The target is a PadR family transcriptional regulator from a Clostridiaceae bacterium.

Target sequence: MNQTNPKSGTAEGMRDNFKKATVEMLILHLLSEKTMYVYQMIQDIEILSKGHYKVATLYPAIYRLQKFGYIEEHDKKVSEDNRLRRYYRITDAGHVYLKALKDDYNHLSKGVQSILKSHPQ

Starting binder sequence: MVNENKTIEELERNLAELERAIAEALERLEEAKRRGDEEEFDKALDELLELFEERFQYSELYERKLREERRRRRRR

The two are predicted to dock like this:
């Protein structure tokens, strides 16, 4: 028996890859429903995902989506209590990207299920 | 603007410093979220997004310098 099997964390790494591959779709979906205050959007995703999508996953995705023009910062306002508030809206390019992401996810998921349910002779 | 005269070793140190600063900003964001402190959350988010942009710029320069160094070594 090989007592030195590497503890690579391959299952953990694959979970992280799955989260990275899907998180942009989830952010874009919420923003396609309405312009959202960033604080609330982050809380909603964390709650709805039951904590699986957290800060380490969400904030790099927000950065990427903004950098590539799929979301944009809506004007910051100083509120009555003198707060700066940041919120985002999805762009037209973001809507196109979201549709592609959803279509790919649905098609790939069906293919995965087909293979997983197969029973080779 | 990133100083383009930095050495590969200096860039490695700068990137390590940026990773530590990013980890600290993430901790501040998480704490602000737990407290419901929206003002601190927004401030920490601004800082984090700036750190991500700095990391992007330093990483691009670092990768360029690595390609240049590999090209020089192959000629020798």
């Amino acid at each position: 028996m090989n007592q030195t099997n590497p503890k690579s964390g391959t299952a953990e790494g694959m979970r992280d890859n799955f989260k990275k591959a899907t998180v942009e779709m989830l952010i874009l979906h919420l923003l396609s429903e309405k312009t959202m205050y960033v604080y609330q959007m982050i809380q909603d995703i964390e709650i709805l995902s039951k904590g699986h999508y957290k800060v380490a996953t969400l904030y790099p995705a927000i950065y990427r989506l903004q950098k590539f023009g799929y979301i944009e910062e809506h004007d910051k306002k100083v509120s009555e209590d003198n707060r700066l508030r940041r919120y985002y809206r999805i762009t037209d390019a973001g809507h196109v990207y979201l549709k592609a992401l959803k279509d790919d996810y649905n098609h790939l998921s069906k293919g995965v299920q087909s293979i997983l349910k197969s029973h080779p002779q | 603007m990133v100083n383009e005269n930095k050495t590969i070793e200096e860039l490695e140190r700068n990137l390590a410093e940026l990773e530590r600063a990013i980890a600290e900003a993430l901790e501040r964001l998480e704490e602000a979220k737990r407290r419901g402190d929206e003002e601190e959350f927004d401030k920490a988010l601004d800082e984090l997004l700036e750190l991500f942009e700095e990391r992007f710029q330093y990483s691009e320069l670092y990768e360029r310098k690595l390609r240049e160094e590999r090209r020089r070594r192959r000629r020798r």

All structures and outcomes here are computed, with each verdict resting on a score for the predicted interface and none on an experiment.

The first variant makes three substitutions in the binder's second helix: E38Q, E53I and F56W. In the starting design, which serves as the reference, E38 lies against target Y37 and Y39 and forms salt bridges with R83 and R85. Binder E53 hydrogen-bonds to target Y63 and pairs with K67, which F56 also touches. The result is a large predicted loss, and no reliable pose emerges. Removing two acids that face basic target residues is a plausible cause, although the three effects cannot be separated.

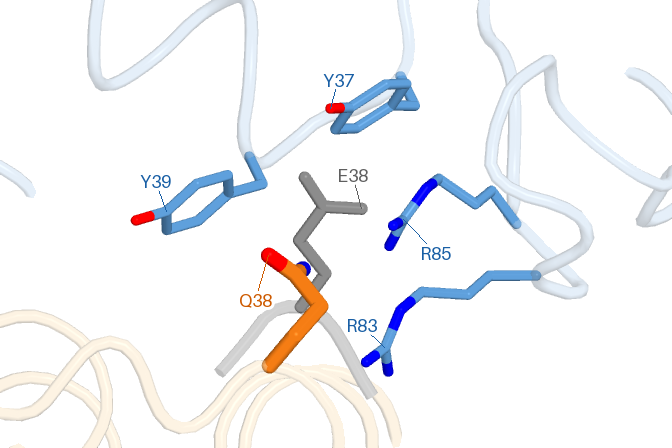
Binder substitution E38Q beside target Y37, Y39, R83 and R85, with the old side chain in gray, the new one in orange and target residues in blue. In every panel, a dashed line is a polar contact in that particular model; the text goes by what most predictions agree on, which may be fewer bonds.

The next variant combines K33L, F52Y and F56W. Binder K33, in the first helix, forms a salt bridge with target E46, while F52 rests on target Y59, P60 and Y63, and F56 reaches only K67. By the score this variant is far superior, and it becomes the reference. L33 trades the salt bridge for packing against target Y39 and V55, Y52 keeps the same three partners, and W56 spreads across Y63, K67 and F68. Wider nonpolar coverage at both ends of the site probably helps, though no single substitution can be credited. F56W was also in the first variant, so it is evidently not harmful in every setting.

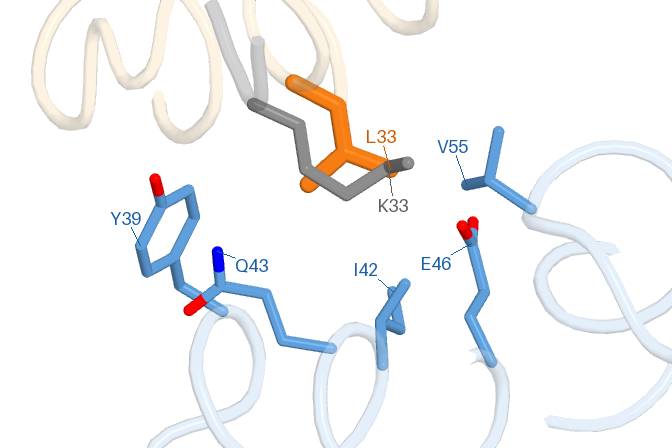
Binder substitution K33L with target Y39, I42, Q43, E46 and V55.

E38R, F41Y and D42E alter a cluster early in the second helix. Binder E38 pairs with target R83 and R85, F41 sits against V38, Y39 and I42, and D42 hydrogen-bonds to Y37 and pairs with R83. The variant is far inferior by the score, and its placement on the target is uncertain. An arginine at 38 would face two target arginines, making repulsion a likely factor. The added hydroxyl at 41 and the longer acid at 42 may also fit poorly.

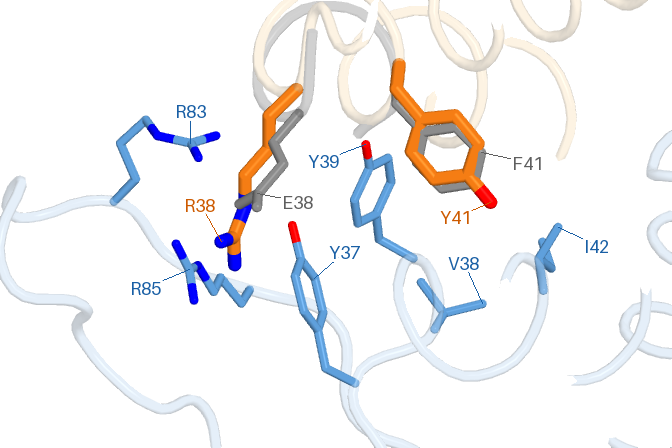
Binder substitutions E38R and F41Y, overlaid on the reference pose, with target Y37, V38, Y39, I42, R83 and R85.

In another variant, E12M replaces a binder residue that only grazes target M1, and Y52R replaces the ring lying on target Y59, P60 and Y63. A large predicted loss follows. M12 has no stable partner, and R52 retains the two tyrosines but loses P60. Binder L26, L29 and L33 also lose contacts with target V55 or A56. A flexible, charged side chain probably covers this ring-rich surface less well than tyrosine does.

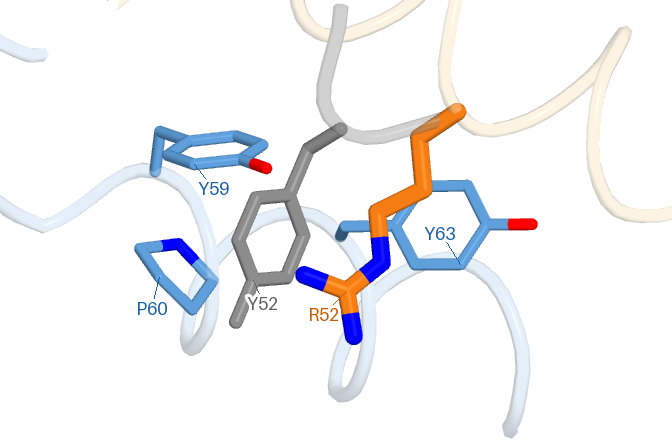
Binder substitution Y52R with target Y59, P60 and Y63.

R13S and Y52F change a binder arginine with no lasting target contact and remove the hydroxyl from the ring that meets target Y59, P60 and Y63. This variant is inferior to the reference by the score. S13 stays clear of the target and F52 keeps all three partners, while binder E53 loses its packing on Y63 and L29 gains target Y59. The comparison hints that tyrosine is preferred at 52, but no hydrogen bond accounts for this, and R13S may contribute.

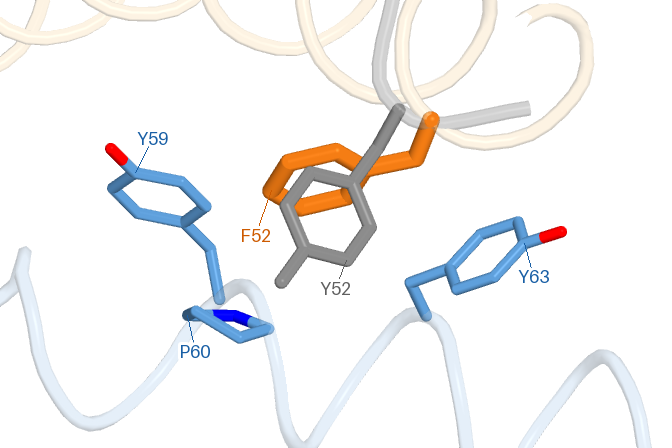
Binder substitution Y52F with target Y59, P60 and Y63.

The pair D42V and L48R affects two parts of the second helix. Binder D42 makes its hydrogen bond to target Y37 and its salt bridge with R83, and L48 leans on target Y59. The predicted loss is large, with no dependable model of the complex. Valine can make neither of the aspartate's polar interactions, and arginine brings charge to a nonpolar contact, so either could be responsible.

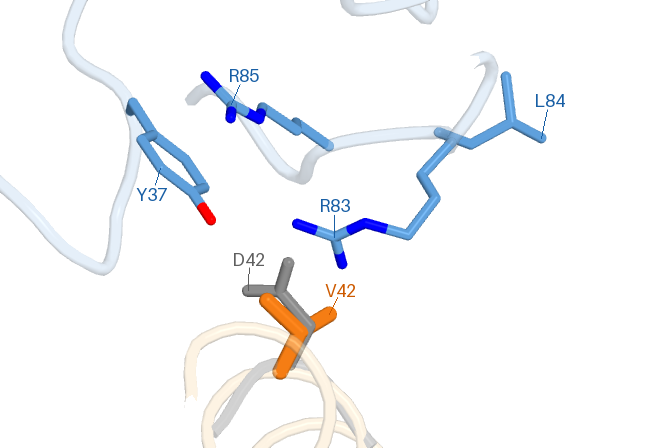
Binder substitution D42V, overlaid on the reference pose, with target Y37, R83, L84 and R85.

L45F and R55Y introduce two rings into the second helix. In the reference, binder L45 touches only target V38, and R55 has no persistent partner. The outcome is a predicted gain, and both substitutions are carried into the new reference. F45 reaches target V38, I42, I62 and R86, whereas Y55 makes no stable contact. Binder L33 also picks up target I42, although a few contacts lapse, including the hydrogen bond from binder E38 to target Y37. The likeliest explanation is that phenylalanine fills a largely hydrophobic recess that leucine left partly empty.

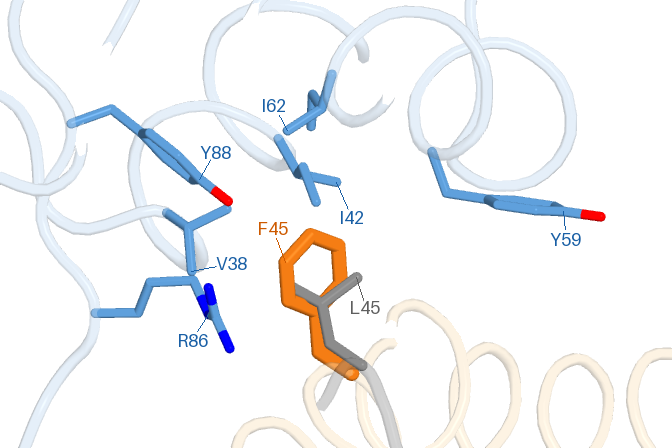
Binder substitution L45F with target V38, I42, Y59, I62, R86 and Y88.

M1G, E31R and R75G fall at the binder's N-terminus, in its first helix and near its C-terminus. None of the original residues contacts the target consistently. The score is essentially unchanged, and the reference is retained. The replacements also stay out of the interface, which probably explains why even a charge reversal is tolerated.

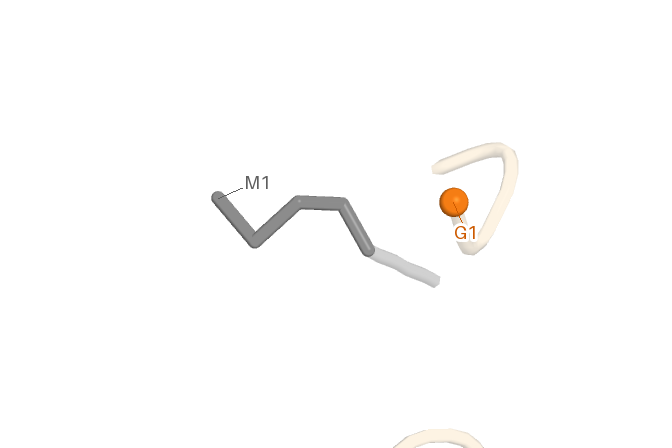
Binder substitution M1G, with no target residue near enough to be drawn.

N3S and R74G likewise replace residues near the binder's ends that have no regular target partner. The variant is level with the reference by the score and is not adopted. Neither new residue engages the target. Binder E38 loses its salt bridge with target R83 while binder E39 comes to lie against that arginine, suggesting that this one pairing can vary at little cost.

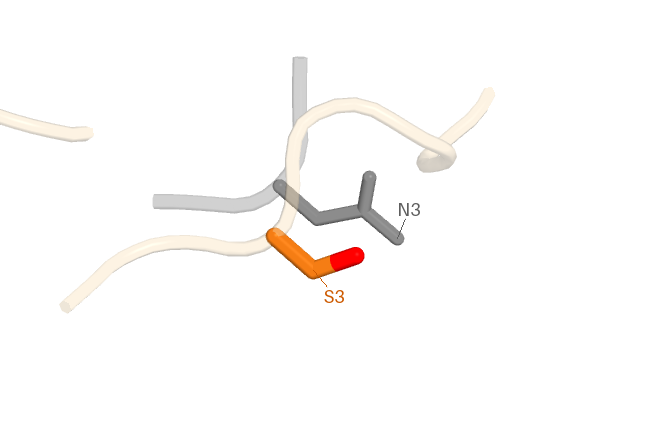
Binder substitution N3S, with no target residue within drawing range.

E31R is then combined with E54I, removing one acid from each binder helix, neither in steady contact with the target. There is no appreciable predicted gain or loss, so the reference stands. R31 and I54 find no partners, and target R83 again exchanges its salt bridge with binder E38 for contact with E39. Acids outside the interface appear to be dispensable here.

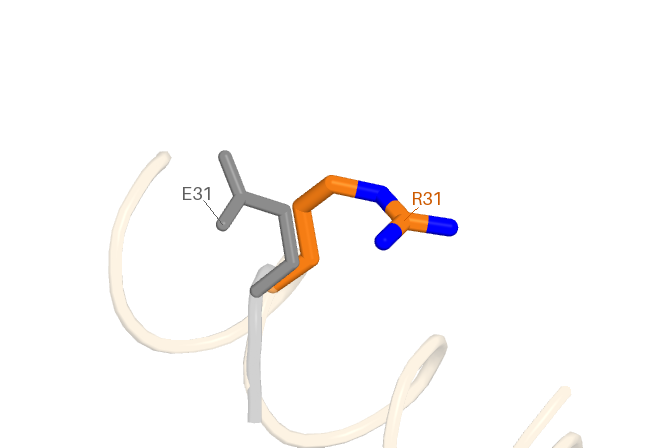
Binder substitution E31R, with no target residue close enough to show.

E39D shortens a binder acid that just brushes target R83, and F45L restores leucine where the ring contacts target V38, I42, I62 and R86. Together they give a predicted loss. D39 forms a salt bridge with R83, but L45 keeps only V38. The new ion pair apparently cannot make up for the lost packing. Since Y55 is still present, this supports F45 as the source of the earlier gain, although E39D keeps the test from being clean.

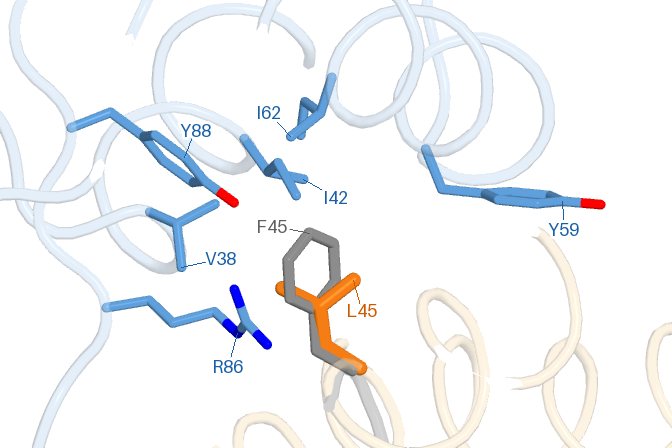
Binder substitution F45L with target V38, I42, Y59, I62, R86 and Y88.

L33F and Y62W each enlarge a binder side chain. L33 nestles among target Y39, I42 and V55, and Y62, farther along the second helix than the main contacts, touches target M1. The score ranks the variant far inferior. F33 keeps Y39 and I42 but exchanges V55 for Q43, and W62 has no lasting contact. Binder F45 also loses target I42, and W56 loses Y63. The ring at 33 may be too bulky and disturb packing along the interface, though the change at 62 could share the blame.

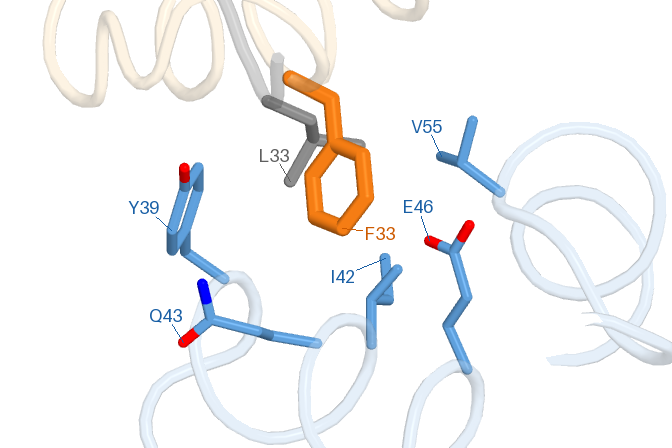
Binder substitution L33F with target Y39, I42, Q43, E46 and V55.

The next variant carries E19L and Y52K. Binder E19 makes only glancing contact with target M1, while Y52 covers target Y59, P60 and Y63. Here the predicted loss is large. L19 has no steady partner, and K52, like arginine before it, keeps the tyrosines but misses P60. The binder's first helix rearranges its contacts, with L29 and L33 leaving target V55 for T57. The parallel between the two basic residues strengthens the inference that position 52 needs an aromatic ring.

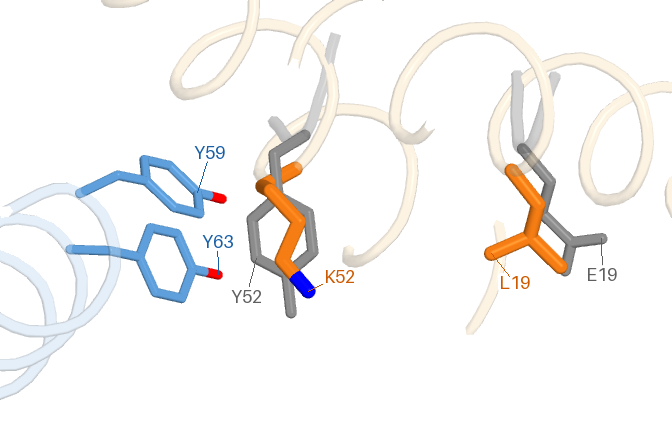
Binder substitutions Y52K and E19L, with the reference binder overlaid on the new pose and target Y59 and Y63 drawn.

L26F and F41Y change one residue in each binder helix. L26 contacts target A56 and Y59, and F41 occupies the patch formed by target V38, Y39 and I42. The variant proves far inferior by the score. The binder adopts a different pose, in which F26 lies on target Y59 and Y63, and Y41 touches R64 and hydrogen-bonds to the backbone of P60. Extra bulk at 26 or a hydroxyl in the patch around 41 may be incompatible with the original fit, and the new hydrogen bond does not appear to compensate.

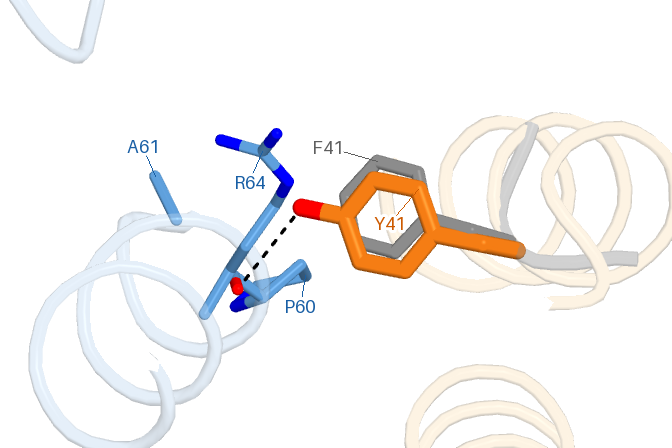
Binder substitution F41Y, with the reference binder overlaid on the new pose and target P60, A61 and R64 drawn.

E38K, F41L and F45V are tested together. Binder E38 supplies salt bridges to target R83 and R85, and the two phenylalanines share target V38 and I42, with F41 also reaching Y39 and F45 reaching I62 and R86. They yield a large predicted loss, and the binder cannot be placed with confidence. Lysine would put positive charge beside the target arginines, while the two smaller side chains would leave the hydrophobic patch underfilled. Both effects plausibly contribute.

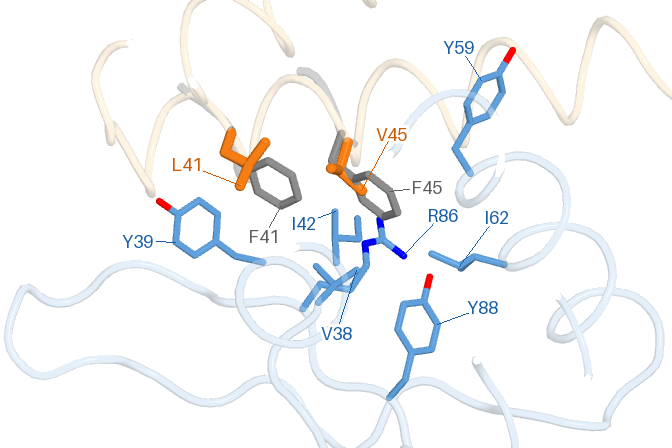
Binder substitutions F45V and F41L, overlaid on the reference pose, with target V38, Y39, I42, Y59, I62, R86 and Y88.

F45V and L48F shrink the binder residue contacting target V38, I42, I62 and R86 and enlarge the one contacting Y59. Relative to the reference, the variant is far inferior by the score. V45 touches only target Y59 and R86, and F48 adds P60 to its contact with Y59. Binder F41 meanwhile loses target V38 and I42, and L26 loses Y59. A ring one helical turn away seems unable to replace the one at 45, and it may itself push the surfaces apart.

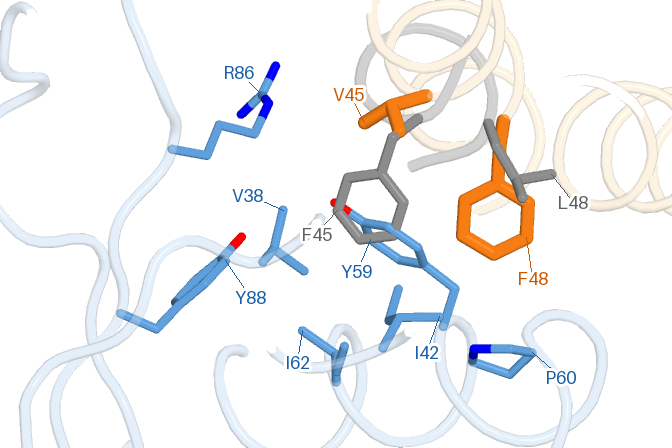
Binder substitutions F45V and L48F with target V38, I42, Y59, P60, I62, R86 and Y88.

D42N and L48Q place amides at two binder positions. D42 is hydrogen-bonded to target Y37 and paired with R83, and L48 rests against target Y59. The outcome is a large predicted loss. The pose shifts, leaving N42 only skimming target Y37, Y39 and R85, while Q48 hydrogen-bonds to T57 and binder L26 loses A56 and Y59. Asparagine keeps the aspartate's shape without its charge, and glutamine makes a nonpolar contact polar, so either may loosen the original arrangement.

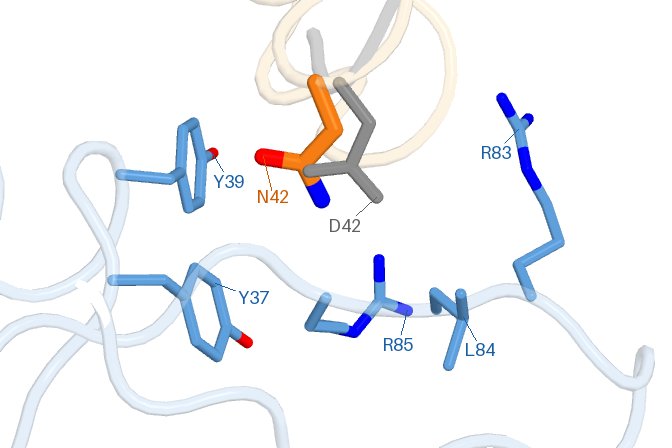
Binder substitution D42N with target Y37, Y39, R83, L84 and R85.

The best design overall carries K33L, L45F, F52Y, R55Y and F56W. It is far superior to the starting design by the score, and its interface is predicted with confidence.

Final binder sequence: MVNENKTIEELERNLAELERAIAEALERLEEALRRGDEEEFDKAFDELLELYEEYWQYSELYERKLREERRRRRRR

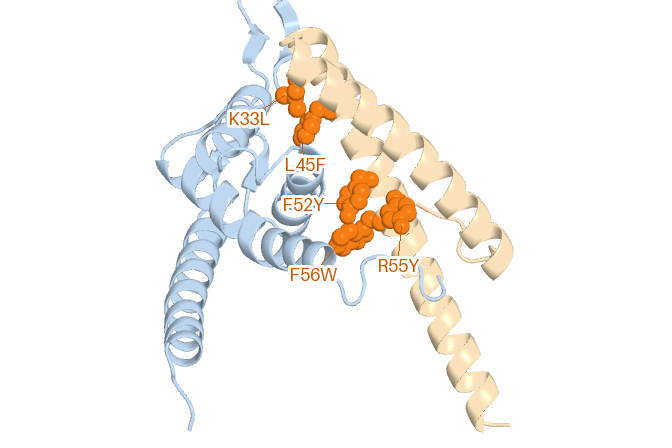
The final complex, with the target in pale blue, the binder in pale orange and side chains that differ from the start as orange spheres.

The predictions favor a binder with a continuous nonpolar face and acids at one edge, although each preference is inferred from combined substitutions. Binder F41 and F45 cover the patch around target V38 and I42, with F45 extending to I62. An aromatic residue at 52, preferably tyrosine, lies across target Y59, P60 and Y63, and W56 continues the surface to K67 and F68. Leucines at 26, 29, 33 and 48 complete the packing around target V55, A56 and Y59. At the edge, binder E38, D42 and D46 meet target R83, R85 and R86, and D42 also hydrogen-bonds to Y37.

The predictions disfavor variants that remove or reverse the charge at binder positions 38 or 42, shrink 45, replace the phenylalanine at 41, or put a basic residue at 52. They also disfavor those with rings in place of the leucines at 26, 33 or 48, or with a polar residue at 48. The binder's termini and positions 31 and 54 tolerate the substitutions tried, but offer no predicted gain.